Biochemist: The target is a sigma factor from Actinomycetes, possibly just one domain of it.

Target: MSMTAVEQAYRRHWARLLALLTAELRDLDLAEESLQDAFAAALAAWPPEPANPPAWLLTTARRRALSRLRREAVAARKLPLLVVDDPPRPRPSPTSGSS

Starting binder: PDPEDDDDDDFNDDDWPIYLSYFFPYFIDTVDDARRRSSEGDDEDDEDIRTIERLLRIFVEFAVNVVEESDDDDTTDIVLLFLLAALILLLLLA

A model of the two together, with the target as the first chain:
């Protein structure tokens, strides 16, 4: 055991995960940054490594990519398909004016 | 919102040809876009060239990882066929 689990996962899975993520996102820069974020998260979270390390890394990278896209969408203001995570809390009823 | 608890992750080391099949159309599209921009007389777009080089590096590292993990003659032959296909696509770009 001369390498950490994260180093082994990097050697074994980086290229395949990056290729898949790039194809999904159609944006190599976003895919690369998001996958780097996932490996950095693994350095903090492992050990113990998950039962399926490449699946963990892929799921993490997808979430990081979504977060980056959401920040870009907020900055642009022109994206019509901005998805909200939760419905807003019920707003207070407007005052009816009856007493 | 989409159902997000669907953690049906089909990531499997043996499915590398499927992963490559998703990557190749993106590579082809990127090369075709670079050729089209060059023929339209736009300013030279170094970003397209850099992206193609990075995608080629990803493909080569993918191929090396597959050969190192499998160490099979059949796997090596398949990888060489994909490398040949990528080279042919680059030559068609020229």
């Amino acid at each position: 055991m001369s390498m950490t689990a994260v180093e082994q996962a990097y050697r074994r899975h980086w290229a395949r995960l990056l290729a898949l993520l790039t194809a999904e996102l159609r944006d190599l820069d976003l895919a690369e940054e998001s996958l780097q974020d996932a490996f950095a998260a693994a350095l903090a979270a492992w050990p113990p490594e998950p039962a399926n390390p490449p699946a963990w890394l892929l799921t993490t990278a997808r979430r990081r990519a979504l977060s980056r896209l959401r920040r870009e969408a907020v900055a642009a203001r022109k994206l019509p398909l901005l998805v909200v995570d939760d419905p807003p809390r019920p707003r207070p009823s407007p005052t009816s004016g009856s007493s | 919102p989409d159902p997000e608890d669907d953690d049906d992750d089909d990531f499997n080391d043996d499915d590398w040809p499927i992963y490559l099949s998703y990557f190749f159309p993106y590579f082809i599209d990127t090369v075709d876009d670079a050729r089209r921009r060059s023929s339209e007389g736009d300013d030279e777009d170094d970003e397209d060239i850099r992206t193609i080089e990075r995608l080629l590096r990803i493909f080569v590292e993918f191929a090396v990882n597959v050969v190192e993990e499998s160490d099979d003659d059949d796997t090596t032959d398949i990888v060489l066929l994909f490398l040949l296909a990528a080279l042919i696509l680059l030559l068609l770009l020229a």

Structural biologist: Every structure and outcome here is computed, with nothing measured in the lab.

Biochemist: What happens with R54V and N65M in the binder's second helix?

Structural biologist: R54 lies against the target's L28 and forms salt bridges with its D29 and E32, while N65 only grazes the target. Predicted affinity decreases, and no reliable pose emerges. Valine cannot pair with those acids, a likely cost, though N65M may contribute.

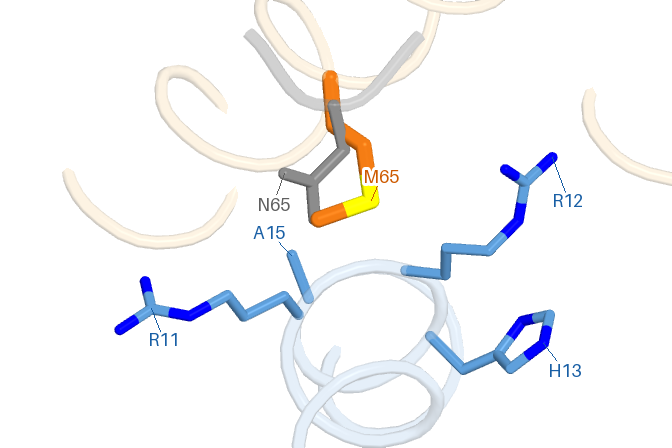
N65M beside target R11, R12, H13 and A15, with the old side chain gray, the new one orange and target residues blue. Here and below, any dashes link polar atoms that lie close in one sampled model; the description keeps to bonds found in a majority of the models.

Biochemist: And F11W with Y22H?

Structural biologist: The binder's F11, in a loop, rests on target R16, L17 and P54; Y22, in the first helix, brushes target L20 and A23. Predicted affinity increases, making this the baseline. W11 also reaches target A55 and L58, while H22 hardly engages. The larger ring probably covers this mostly nonpolar patch better.

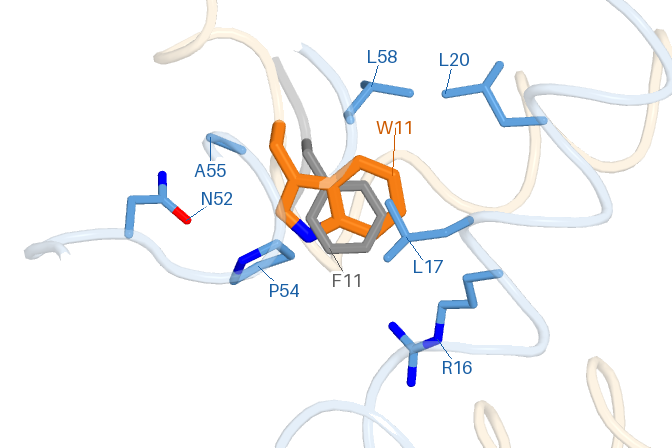
F11W among target R16, L17, P54, A55 and L58.

Biochemist: What about P1N and Y19D?

Structural biologist: P1 has no lasting contact, and Y19, in the first helix, leans on target L20. Predicted affinity increases, so both are kept. D19 still meets L20 and adds a salt bridge to target R16, which also gains contacts with binder N12 and W16 but loses those with N65 and E69. Charge pairing plausibly helps.

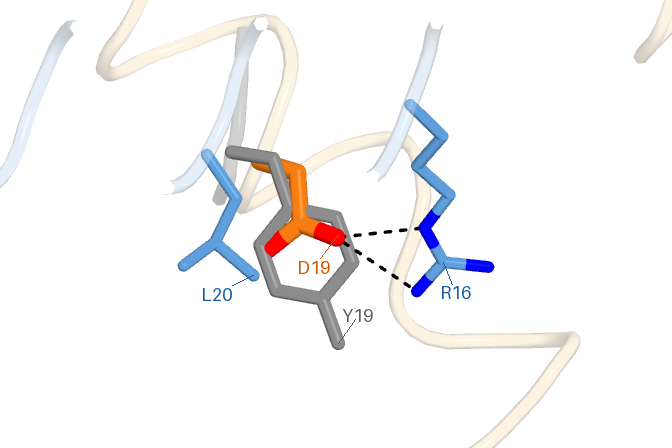
Y19D with target R16 and L20.

Biochemist: How do F23I, F62R and E69Y fare together?

Structural biologist: F23 covers target A19 and T22, F62 covers target A15, R16 and A19, and E69 pairs with target R12. Predicted affinity decreases sharply, leaving no trustworthy pose. Two rings and a salt-bridging acid go at once, and a positive charge arrives near target R16; any of these could be responsible.

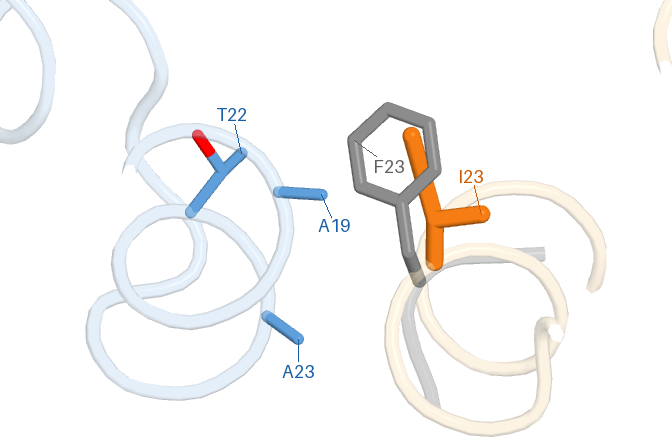
F23I near target A19, T22 and A23.

Biochemist: What do D9E, E61D and N65K do?

Structural biologist: D9 has no stable contact, E61 skims target W14 and A15, and N65 hydrogen-bonds to the backbone of target R11. Predicted affinity is essentially unchanged, and the baseline stands. K65 makes the same bond, suggesting that either donor serves, and the swapped acids remain peripheral.

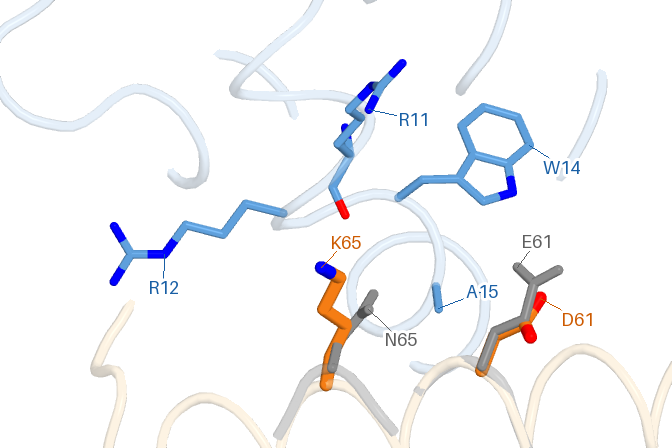
N65K and E61D near target R11, R12, W14 and A15.

Biochemist: Suppose the mutant carries D6N, Y26I and E69A?

Structural biologist: D6 has no regular partner, Y26 in the first helix lies against target T22 and R26, and E69 pairs with target R12. There is a large decrease in predicted affinity, with no dependable pose. Losing the ring, the salt bridge or both could explain it.

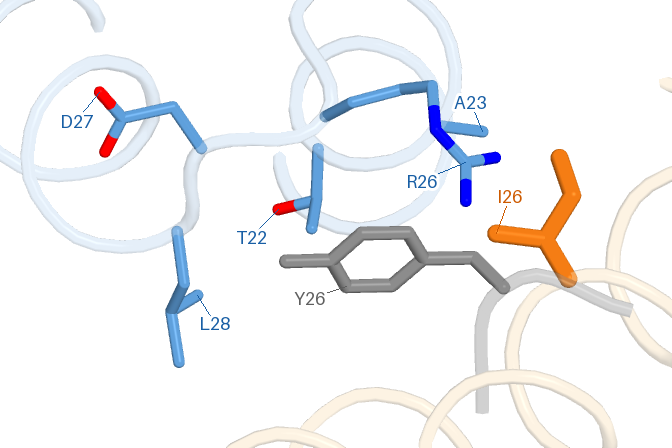
Y26I, overlaid on the baseline pose, near target T22, R26 and L28.

Biochemist: And Y26S with L55I?

Structural biologist: Y26 has those same contacts, and L55, in the second helix, touches target L28. Predicted affinity decreases steeply, and the binder cannot be placed reliably. Both tyrosine replacements fare badly, hinting that its broad ring matters, though neither is tested alone.

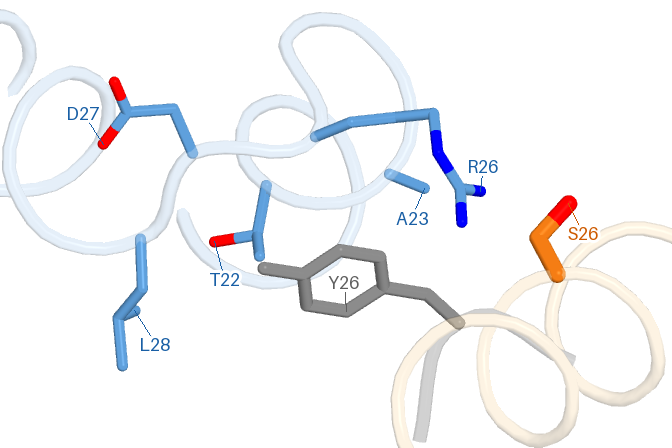
Y26S, overlaid on the baseline pose, near target T22, R26 and L28.

Biochemist: What comes of F62L and E69D?

Structural biologist: F62 spans target A15, R16 and A19, while E69 reaches target R12. Predicted affinity decreases, so neither stays. L62 retains only R16, and D69 has no steady partner. Both keep their general chemistry but apparently lack the reach.

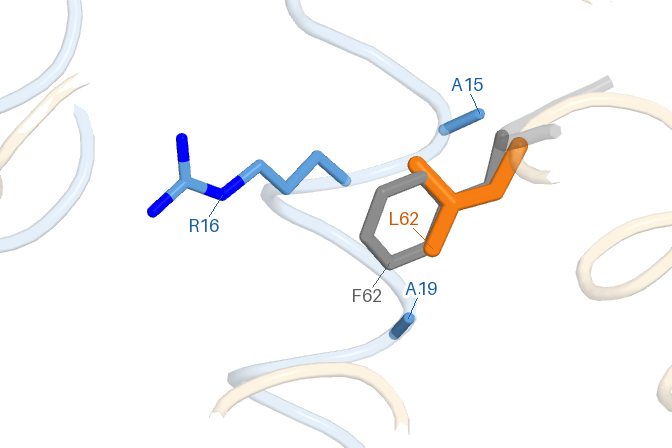
F62L beside target A15, R16 and A19.

Biochemist: How about D13P, S39E and F59L?

Structural biologist: D13, in the loop, hydrogen-bonds through its backbone to target R16; S39 and F59 make no sustained target contact. Predicted affinity increases greatly, giving a new baseline. P13 keeps the bond and the other two stay uninvolved, so contacts don't explain the gain. Proline might stiffen the loop in a useful shape.

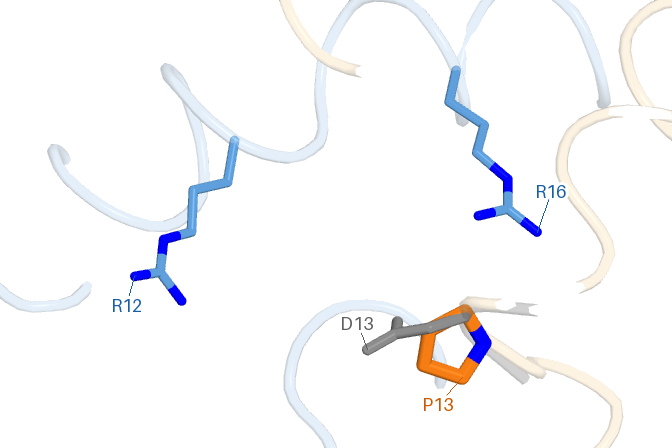
D13P with target R12 and R16.

Biochemist: What follows from D19T, R54F and I58M?

Structural biologist: D19 engages target R16 and L20, R54 meets target L28, D29 and E32, and I58, in the second helix, sits on target L18 and A19. A large decrease in predicted affinity follows, without a credible pose. Removing charges from two salt-bridge sites is a likely cause, though methionine may also fit poorly.

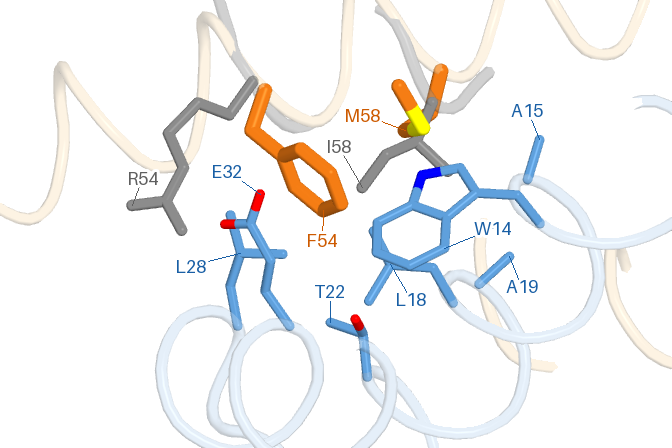
R54F and I58M, overlaid on the baseline pose, near target L18, A19, L28 and E32.

Biochemist: And D8Q with F62V?

Structural biologist: D8 has no lasting contact; F62 now rests on target R16 and A19. Predicted affinity decreases, and the baseline holds. V62 touches A15 and R16 but misses A19, and binder N12 and W16 let go of R16. Like leucine, valine seems too small to replace the ring.

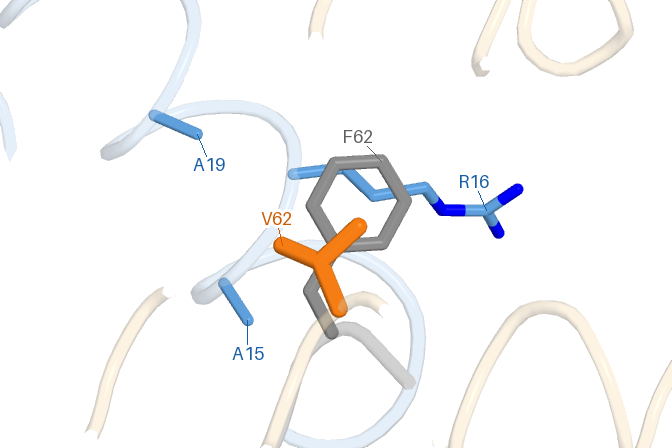
F62V beside target A15, R16 and A19.

Biochemist: What is the effect of D9G, E44V and I58T?

Structural biologist: D9 and E44 are loop residues without steady target partners, and I58 contacts target L18 and A19. Predicted affinity increases, and all three carry forward. T58 keeps both contacts and adds target A15. A compact side chain may settle better here, although the loop mutations could contribute.

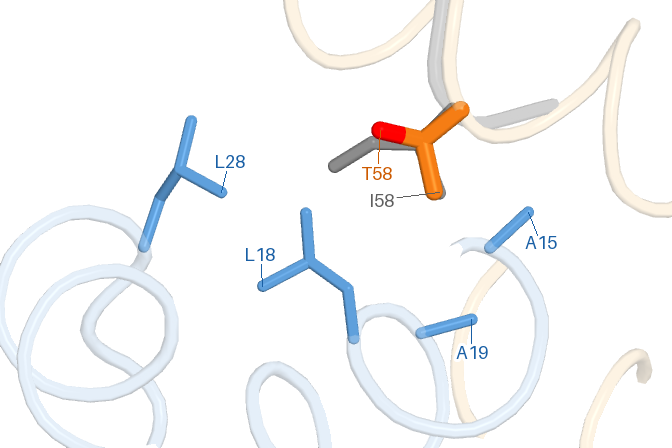
I58T among target A15, L18, A19 and L28.

Biochemist: How does the mutant with D19E, R54A and E61D compare?

Structural biologist: D19 pairs with target R16 and touches L20, R54 bridges to target D29 and E32, and E61 is marginal. Predicted affinity decreases substantially. The pose shifts, and A54 merely grazes target L28. E19 keeps its contacts and E61D was tolerated earlier, so the lost arginine is the main suspect.

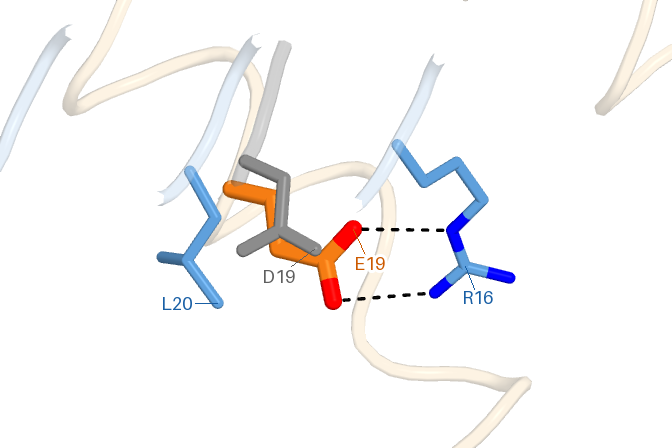
D19E with target R16 and L20.

Biochemist: What about D6G, W16E and H22F?

Structural biologist: D6 has no stable contact, the binder's W16 lies against the target's R16, and H22 brushes target A23. Predicted affinity decreases heavily, and no convincing pose remains. Tryptophan offers arginine a flat face that glutamate lacks despite its complementary charge, which may matter, but the mutations can't be separated.

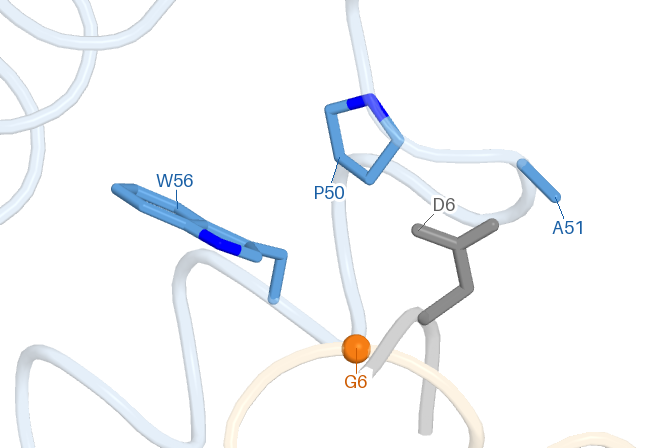
D6G, overlaid on the baseline pose, near target P50, A51 and W56.

Biochemist: And E61V with N65G?

Structural biologist: E61 skims target W14 and A15, while N65 now hydrogen-bonds to the backbone of target R12. Predicted affinity decreases, so both are dropped. V61 settles on A15, but G65 loses contact and binder W16 leaves target R16. Glycine has no side-chain donor and may also loosen the helix.

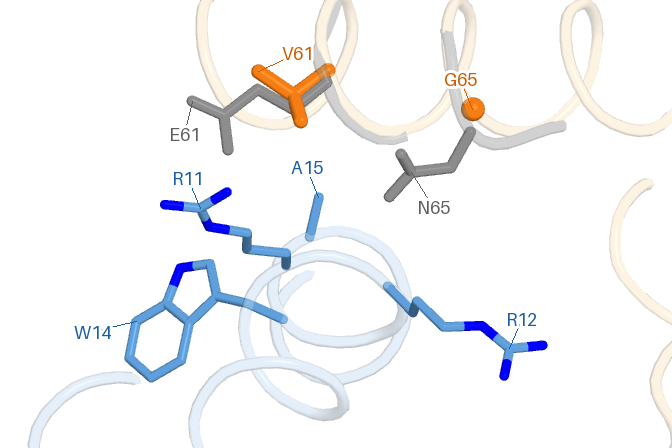
N65G and E61V near target R11, R12, W14 and A15.

Biochemist: What happens with N12R, P25N and L91A?

Structural biologist: N12 bonds through its backbone to target R16, while P25 and L91, in the first and third helices, have no steady target contact. Predicted affinity increases, and this becomes the baseline. The binder's R12 keeps that bond, and its Y26 loses one to the backbone of target L28. Contacts don't explain the gain; removing a helical proline might help the fold.

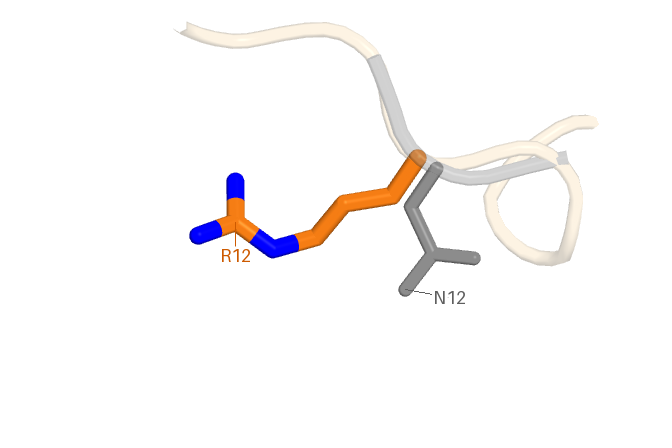
N12R, with no target residue close enough to be drawn.

Biochemist: Which design comes out best overall?

Structural biologist: That last mutant, with a confidently modelled interface and a large increase in predicted affinity over the start.

Final binder: NDPEDDDDGDWRPDDWPIDLSHFFNYFIDTVDDARRRSEEGDDVDDEDIRTIERLLRTLVEFAVNVVEESDDDDTTDIVLLFLLAALILLALLA

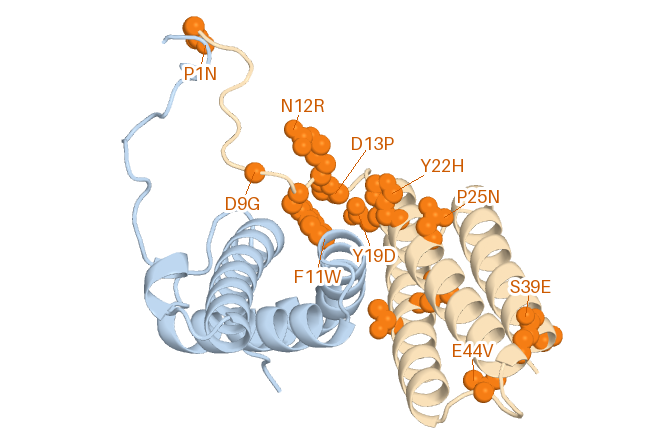
The final complex, with the target pale blue, the binder pale orange and side chains that differ from the start as orange spheres.

Biochemist: So what does this target want from a binder?

Structural biologist: The predictions favor surrounding target R16 with an aspartate at binder position 19, aromatic rings at 11, 16 and 62, and backbone hydrogen bonds from 12 and 13, where arginine and proline fit. Tryptophan at 11 also covers target L17, P54 and A55. Along the target's helix, they favor rings at binder positions 23 and 26 over A19, T22 and R26, and a compact threonine at 58 against A15, L18 and A19.

At the edges, the favored design has binder R54 facing target D29 and E32, L55 on target L28, and a hydrogen-bond donor at 65. Binder D10, D29 and E69 pair with target R62, R26 and R12, respectively. The predictions argue against removing the charge at 54, replacing the rings at 26 or 62, shortening E69 or putting glycine at 65. Since every mutant combines mutations, each single-position preference remains an inference.